Scientist: An arginine stands out on one helix of this site, a positive charge beside a largely nonpolar surface. It belongs to our target, a TrmH family RNA methyltransferase from a Clostridiales bacterium.

The target sequence is: MPKLESYDKKLDYSYCLGIFPCHALLDAKPEMAMRLLLHPAGIGNEGVEKLRARCAALGIREEMAERVLKRESKKDNCFTAIVFKKYDCTLDPQAAHAVFCQISDGGNLGTATRAAVGFGYKNFAVIRPCVDVFDPHVLRASMGAFFRLNTHVFNSFDEYLSLFPDREMYPFMLDGAIDLNDAAKTANKTHTLIFGNEASGLPSVFQTYGQSVKIPQSDEIDSLNLAVAASIAMYTFQNISR

The starting minibinder, 63 residues long, is: MTQEELENMDDEEFDAYIAEQLAQWGREMRKKGRSSKVAIAVLKAFAEEDPSIEEFLEDFLSQ

Computed backbone of the complex, before any changes:
């Protein structure tokens, strides 16, 4: 292994921090795992020893890396990480897609990936500019769910459209033309849900790409958090009919 | 809550914030005479991954 650098989005590898997310990485993408990093204080801990045994069985080498763990986790209770090679996925054109345009908050992205796994949106697109999907803290916020997704980061929504031009598109907007439940009842299996930026939402041009959808809420409160809105939408589209 | 405040939350604080927002939405749906089944289902799914969310689900169901 070459020297392990401070995480930067330009690196071709990242750090999966913590016992639970490391198991999720090994469940989903064991071939991307390069090295197990250990904190000396964690040796002998049952959770750590189970992860060590699993990595050994998979042929993943381990090393003591207290300084790397402290640097990357910024918490004093992180005893393990897996260094893994970044990857690209190809979205399945025969499946439903969830698309997040200009998502900027790692917590929102982490929660959205957990909802996507839980509600059957394996094919997950992110449109730049956006938070770095391989940032170790984003991955930790996802509790490792990110690794179960087919995720692709596009440079623009036009790039996504060039690959997937003939899908039923459902942009979620505060002034959407169709109520959530009505849209979900008619959606086909290859539909695309589209969510915008946390503060500005989707540009108005998205009304022209499909059937804009509104989630019911009180006019007297702030708009729903992006991750909440996405979770409601994903569950509803997969469970209301079909 | 500001975007800056959200970015400064630790994971447990953020999960609690999400659960509270979802429960609030579910109560608003009840107030409007709409089903709260979606709010319950999403809270249950999150509680399976993070047991600390269970209290928000219990509070919601008790109302």
């Amino acid at each position: 292994m070459p020297k392990l650098e401070s995480y930067d989005k330009k690196l071709d590898y990242s750090y999966c921090l913590g016992i639970f997310p490391c198991h999720a990485l090994l469940d989903a993408k064991p071939e991307m795992a390069m090295r197990l990093l250990l904190h000396p204080a964690g040796i002998g801990n049952e959770g750590v020893e189970k992860l060590r045994a699993r990595c050994a069985a998979l042929g993943i080498r381990e090393e003591m890396a207290e300084r790397v763990l402290k640097r990357e986790s910024k918490k004093d209770n992180c005893f393990t990480a897996i260094v893994f090679k970044k990857y690209d996925c190809t979205l399945d054109p025969q499946a439903a897609h969830a698309v997040f345009c200009q998502i900027s908050d790692g917590g929102n992205l982490g929660t959205a990936t957990r909802a996507a796994v839980g509600f059957g949106y394996k094919n997950f697109a992110v449109i730049r500019p956006c938070v770095d999907v391989f940032d170790p803290h984003v991955l930790r916020a996802s509790m490792g769910a990110f690794f179960r997704l087919n995720t692709h980061v596009f440079n623009s929504f036009d790039e996504y459209l060039s690959l997937f031009p003939d899908r039923e598109m459902y942009p979620f907007m505060l002034d959407g033309a169709i109520d959530l439940n009505d849209a979900a009842k008619t959606a086909n299996k290859t539909h695309t849900l589209i969510f915008g930026n946390e503060a500005s939402g989707l540009p108005s041009v998205f009304q022209t790409y499909g059937q804009s959808v509104k989630i019911p809420q009180s006019d007297e409160i702030d708009s729903l958090n992006l991750a909440v809105a996405a979770s409601i939408a994903m569950y509803t589209f997969q469970n209301i009919s079909r | 809550m500001t975007q800056e405040e959200l970015e400064n939350m630790d994971d447990e604080e953020f999960d609690a914030y999400i659960a509270e927002q979802l429960a609030q939405w579910g109560r608003e749906m009840r107030k409007k005479g709409r089903s709260s089944k979606v709010a319950i289902a999403v809270l249950k799914a999150f509680a399976e991954e993070d047991p600390s969310i269970e209290e928000f689900l219990e509070d919601f169901l008790s109302q």

Colleague: That arginine is R114, and binder helices 2 and 3 lie across the surface around it. Every structure and outcome here is computed, and none is measured in an assay.

Scientist: The starting binder is our baseline, the best design so far. In what direction, if any, would the replacements L6->Y/E7->N/I18->T move binding?

Colleague: Sharply downward, by prediction. In helix 1, Y6 gains hydrogen bonds to target N108 and N225, while position 7 still has no steady contact. In helix 2, T18 touches target V228 as isoleucine does. Its smaller, more polar side chain may suit that valine poorly, but the contacts don't single out a cause.

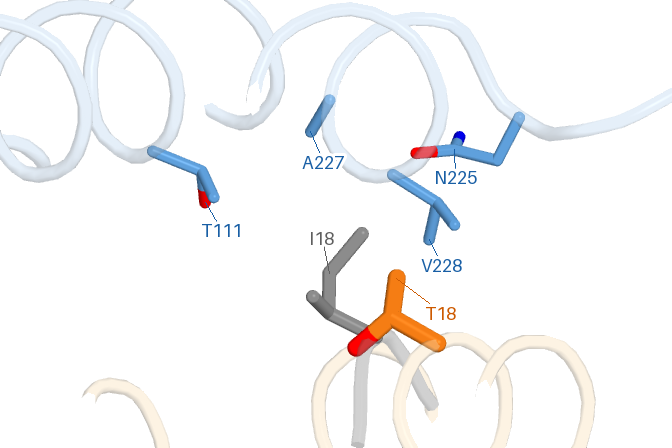
I18->T near target T111, N225 and V228, with the old side chain gray, the new one orange and target residues blue. Here and below, any dashes link polar atoms that lie close in one sampled model; some don't hold up in repeat predictions, and the text doesn't count them.

Scientist: True or false: compared with the baseline, Y17->N/F46->Y/E49->N changes binding very little.

Colleague: False; predicted binding deteriorates greatly. Position 17 loses its contact with target N225. In helix 3, Y46 hydrogen-bonds to target S231 but leaves A115, and N49 gives up the salt bridge to R114. Any of these losses could contribute.

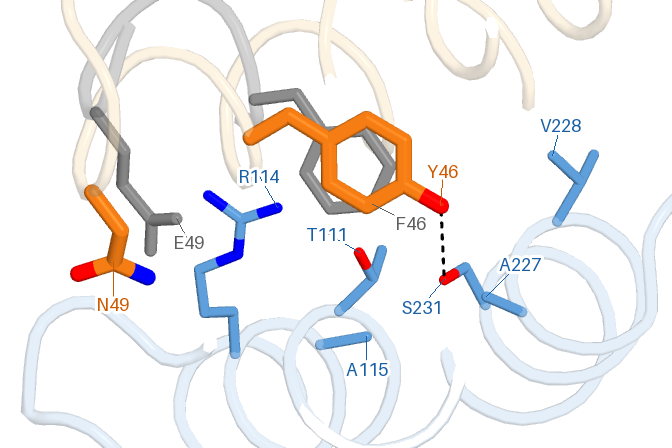
F46->Y/E49->N beside target T111, R114, A115 and S231.

Scientist: Imagine a candidate differing from the baseline only by W25->G. How would its affinity compare?

Colleague: Far lower predicted affinity, with no reliable bound arrangement. W25, in helix 2, rests against target I215, L224 and I232 and hydrogen-bonds to the P216 backbone. Glycine presumably leaves that hydrophobic pocket empty, and it may loosen the helix too.

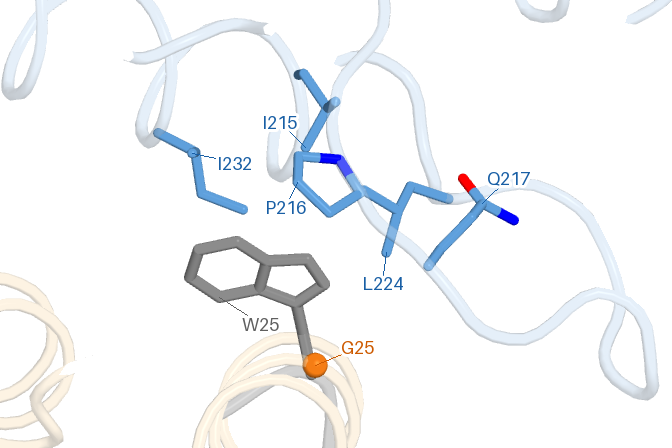
W25->G laid onto the earlier pose, with target I215, P216, L224 and I232.

Scientist: After S62->A, how well does the binder bind?

Colleague: About as well as before, the model suggests. Neither side chain at this helix 4 position makes steady contact with the target, so the baseline stays.

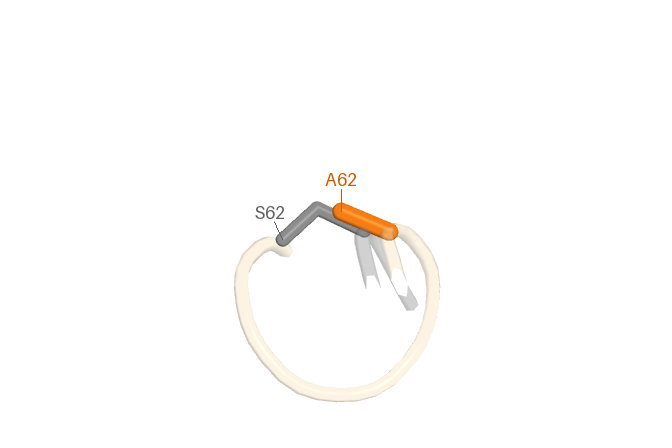
S62->A, with no target residue close enough to draw.

Scientist: True or false: with V38->A, the binder no longer binds as well as the baseline.

Colleague: False; it is predicted to bind better, and this candidate becomes the baseline. Alanine touches target I232 and Y235 just as valine does. A smaller side chain may let helix 3 settle more comfortably. Elsewhere, binder Q21 gains a hydrogen bond to the backbone of target N225.

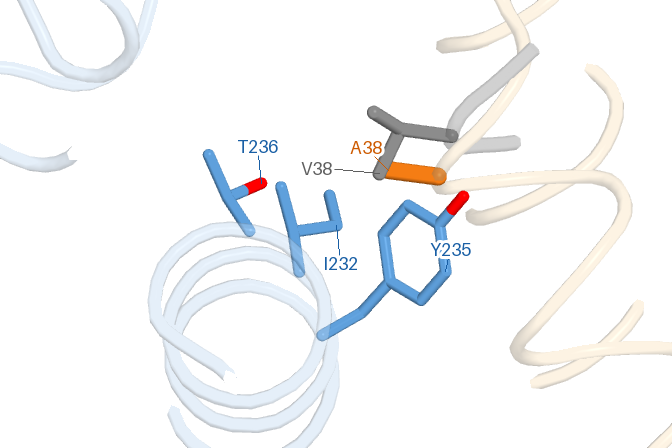
V38->A against target I232 and Y235.

Scientist: Which way, if any, would F14->H move binding?

Colleague: It stays put in the prediction. Phenylalanine in helix 2 lies against target G107 and N108. Histidine keeps the G107 contact and hydrogen-bonds to N108, apparently an even trade, so we keep F14.

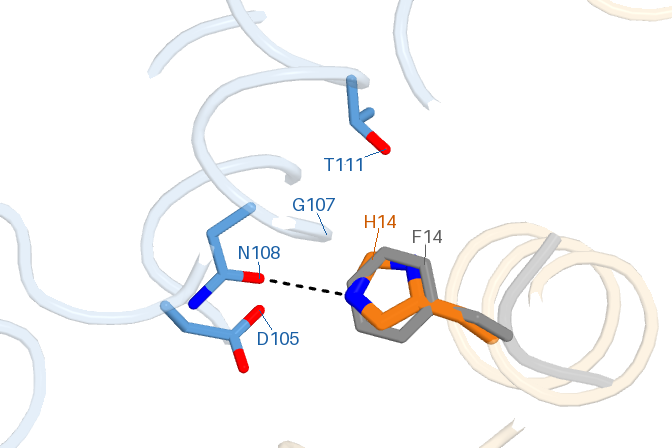
F14->H near target G107 and N108.

Scientist: True or false: Q24->K/A41->L/E49->R makes very little difference.

Colleague: False; computed binding falls steeply, and no dependable pose emerges. In the baseline, Q24 only grazes target I221, A41 sits against Y235, and E49 pairs with R114. Arginine at 49 would face a like charge, and leucine might crowd Y235, but their effects can't be separated.

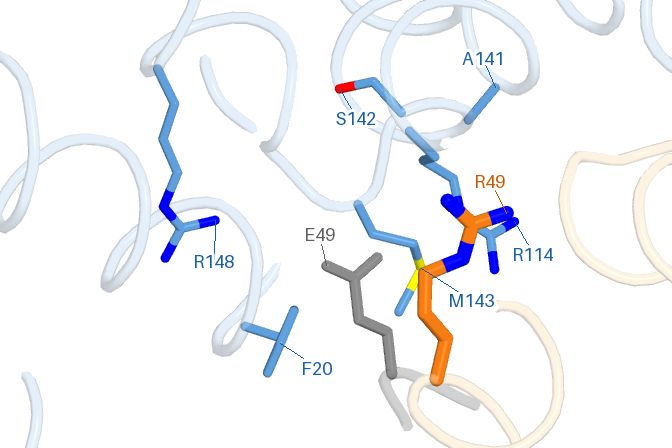
E49->R laid onto the earlier pose, near target F20, R114 and M143.

Scientist: Suppose the baseline changes only by A45->V/F46->Q/E49->Y. How would affinity compare?

Colleague: Higher predicted affinity, making this the new baseline. All three lie in helix 3. V45 extends alanine's contact with target F119 to R114 and G118. Q46 trades phenylalanine's nonpolar contacts with target T111 and A115 for hydrogen bonds to the T111 backbone and R114. Y49 drops the salt bridge and nestles among target F20, R114, M143 and A145. An arginine offers a long stem and a flat face as well as a charge, so surrounding it may outweigh pairing with it. The credit belongs to the trio.

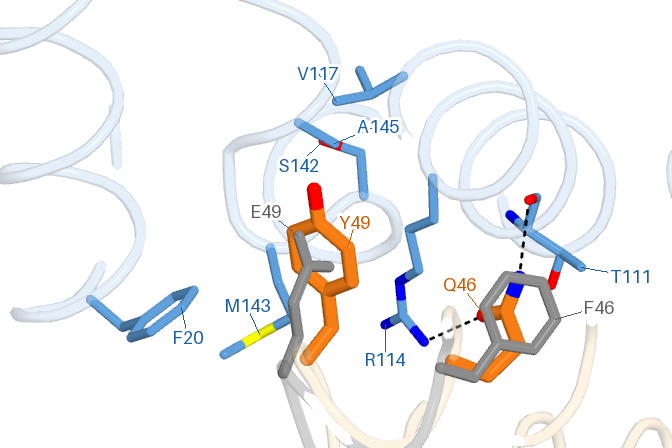
E49->Y/F46->Q among target F20, T111, R114, M143 and A145.

Scientist: After W25->Y/E28->N/Y49->F, how well does it bind?

Colleague: Probably about as well as the baseline, which stays. Y25 lacks tryptophan's hydrogen bond to target P216 but contacts I215, L224 and I232. N28, in helix 2, removes a negative charge near target D219 and E220. F49 keeps target R114, M143 and A145, exchanging F20 for V117. This suggests that the rings at 25 and 49 matter more than their polar groups.

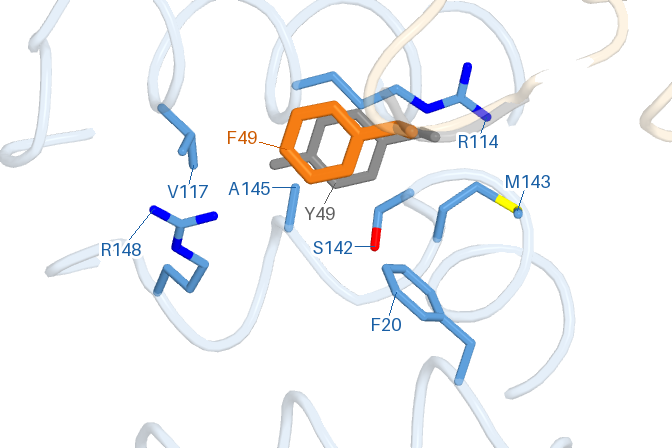
Y49->F with target F20, R114, V117, M143 and A145.

Scientist: True or false: with D50->E, the binder falls behind the baseline.

Colleague: False; it is expected to bind about as well. Either acid in this binder loop only brushes target R114, so the extra length adds nothing evident. We keep D50.

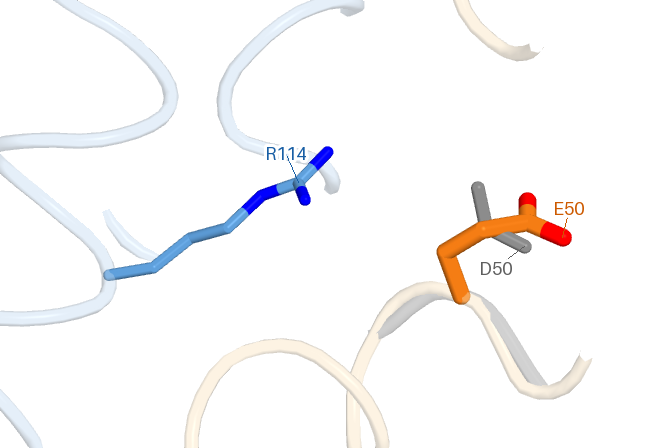
D50->E near target R114.

Scientist: In what direction would W25->Y/E28->D/K37->Q move binding?

Colleague: Neither way, by prediction, so the baseline holds. Tyrosine again covers target L224 and I232. D28 gains a hydrogen bond to the backbone of target D219 but still sits near negative E220. Q37 leans on target Y235 as lysine does. Binder M29, K32 and R34 lose contacts with the target loop at P216 and Q217, perhaps offsetting any gain.

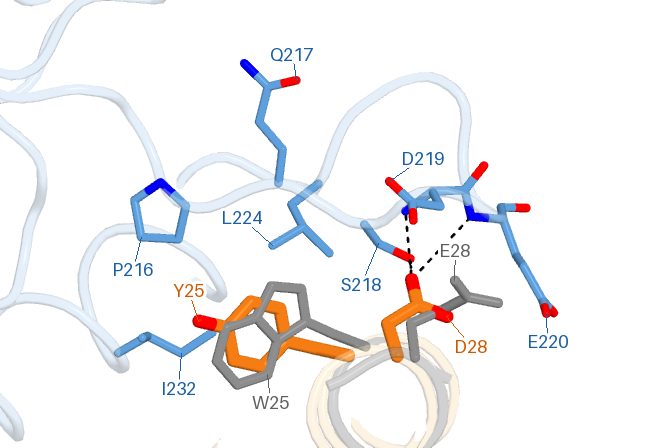
E28->D/W25->Y beside target Q217, S218, D219, E220, L224 and I232.

Scientist: True or false: Q21->S/E28->N/Q46->F changes binding very little.

Colleague: True in the model, and the baseline stands. S21 loses glutamine's contacts with target I221 and N225, while N28 hydrogen-bonds to S218. F46 replaces two hydrogen bonds with packing against target T111, R114 and A115. Glutamine at 46 therefore looks dispensable, though the other replacements could mask a cost.

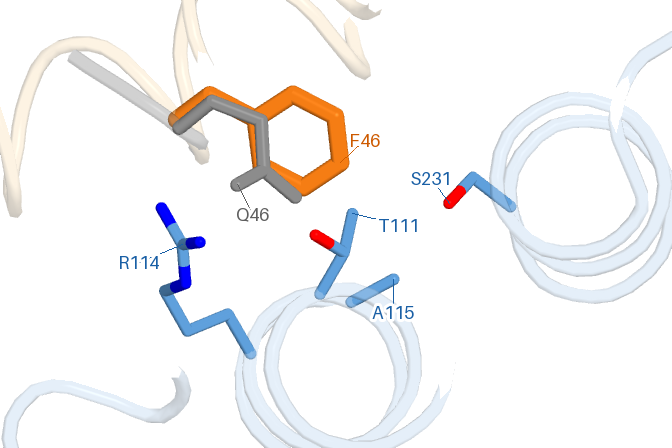
Q46->F against target T111, R114 and A115.

Scientist: Imagine E28->N alone. How would affinity compare?

Colleague: Comparable predicted affinity, so E28 stays. Asparagine removes the like charge near target D219 and E220 and adds a hydrogen bond to S218, yet brings no clear benefit. Water may already screen the repulsion at this loop.

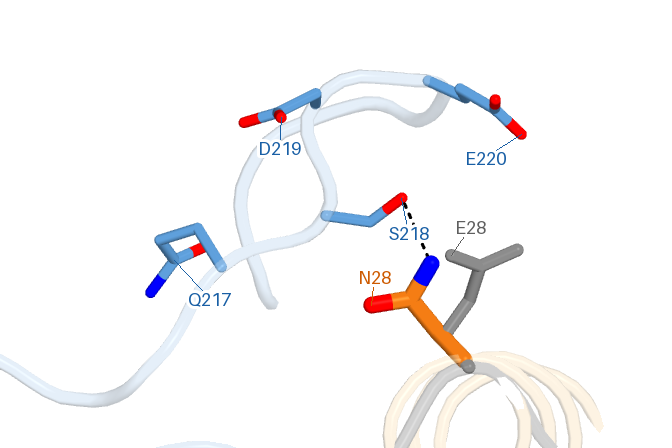
E28->N beside target S218, D219 and E220.

Scientist: After I18->Y/Q24->M/V42->Y, how well does it bind?

Colleague: Much less well, the model predicts. Y18 keeps target T111 and V228 and adds hydrogen bonds to N108 and N225. M24 touches target I221 as glutamine does, and Y42, in helix 3, exchanges F119 for T111. Meanwhile, binder W25 and M29 lose their contacts with target P216. Two bulky rings may push the helices out of place, despite the new bonds.

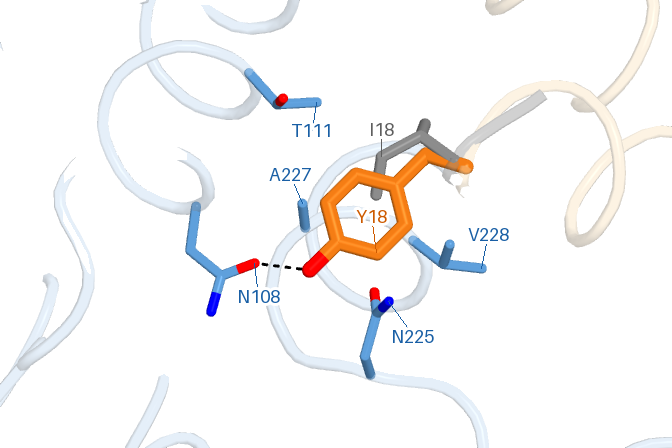
I18->Y among target N108, T111, N225 and V228.

Scientist: True or false: with L22->D/V45->L/E48->D, it no longer binds as well as the baseline.

Colleague: True; predicted binding is far weaker, with no trustworthy pose. L22, in helix 2, normally meets target V228 and I232, where burying a charge should be costly. Leucine may also overfill valine's place by target G118 and F119. E48 hardly reaches target F20, making it the least likely cause, though none is isolated.

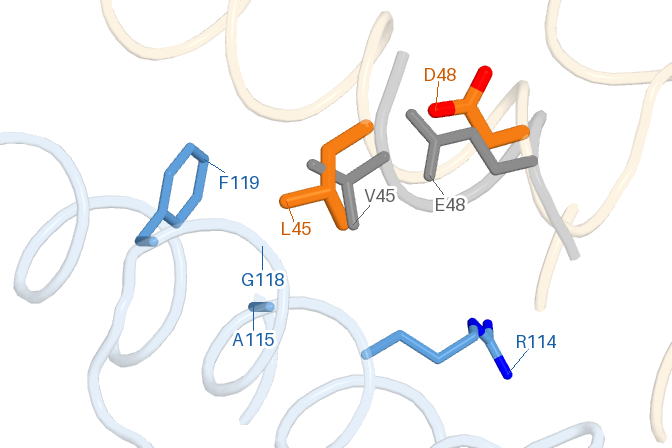
V45->L/E48->D near target R114, G118 and F119.

Scientist: Which way, if any, would F14->W/Y17->L/Y49->L move binding?

Colleague: Downward, in the prediction. W14 adds hydrogen bonds to target T111 and the G107 backbone, but L17 loses target N225. L49 keeps target F20, R114 and M143 while losing A145. Giving up the rings at 17 and 49 may cost more than tryptophan contributes.

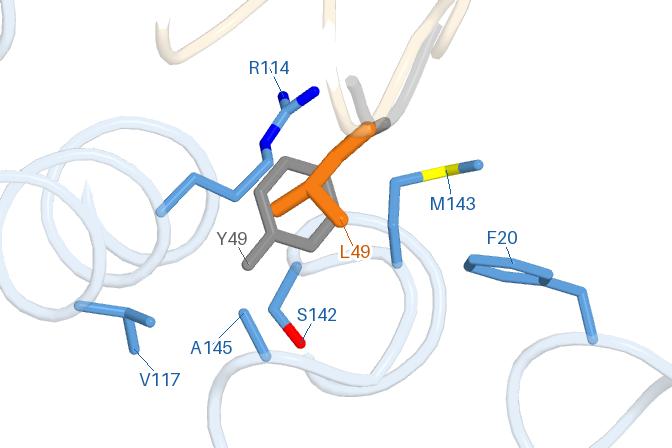
Y49->L with target F20, R114, M143 and A145.

Scientist: Which design is best overall?

Colleague: The baseline carrying V38->A/A45->V/F46->Q/E49->Y. It is predicted to bind better than the start, with a confidently modelled interface.

Its sequence is: MTQEELENMDDEEFDAYIAEQLAQWGREMRKKGRSSKAAIAVLKVQAEYDPSIEEFLEDFLSQ

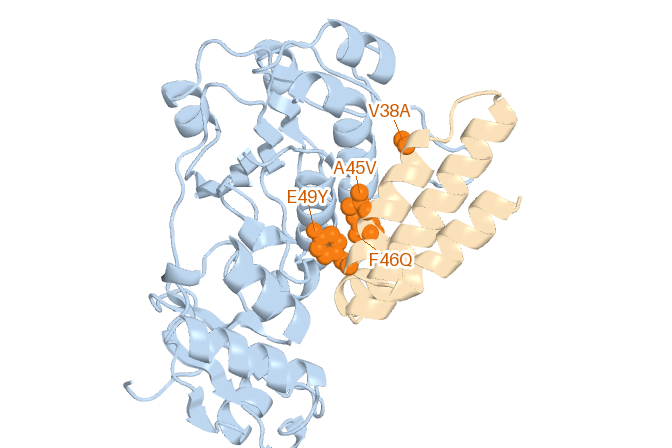
The whole final complex, with the target pale blue, the binder pale orange and the side chains that differ from the start as orange spheres.

Scientist: What does this target want from a binder?

Colleague: On binder helix 2, the predictions favor a large aromatic at 25 against target L224 and I232, with aliphatic I18 and L22 covering V228. On helix 3, they favor alanine at 38 against target I232 and Y235, and compact nonpolar residues at 41, 42 and 45 by F119. Around target R114, they favor tyrosine or phenylalanine at 49, with glutamine or phenylalanine at 46. Binder positions 14, 28, 50 and 62 tolerate the replacements tried.

The clearest thing to avoid is glycine at 25. On weaker evidence from combined replacements, the predictions also disfavor a charge at 22, a positive charge at 49, losing the ring at 17, and extra bulk at 18, 41, 42 or 45. Added hydrogen bonds are no guarantee of better predicted binding here, and fitting the nonpolar surface seems to count for more.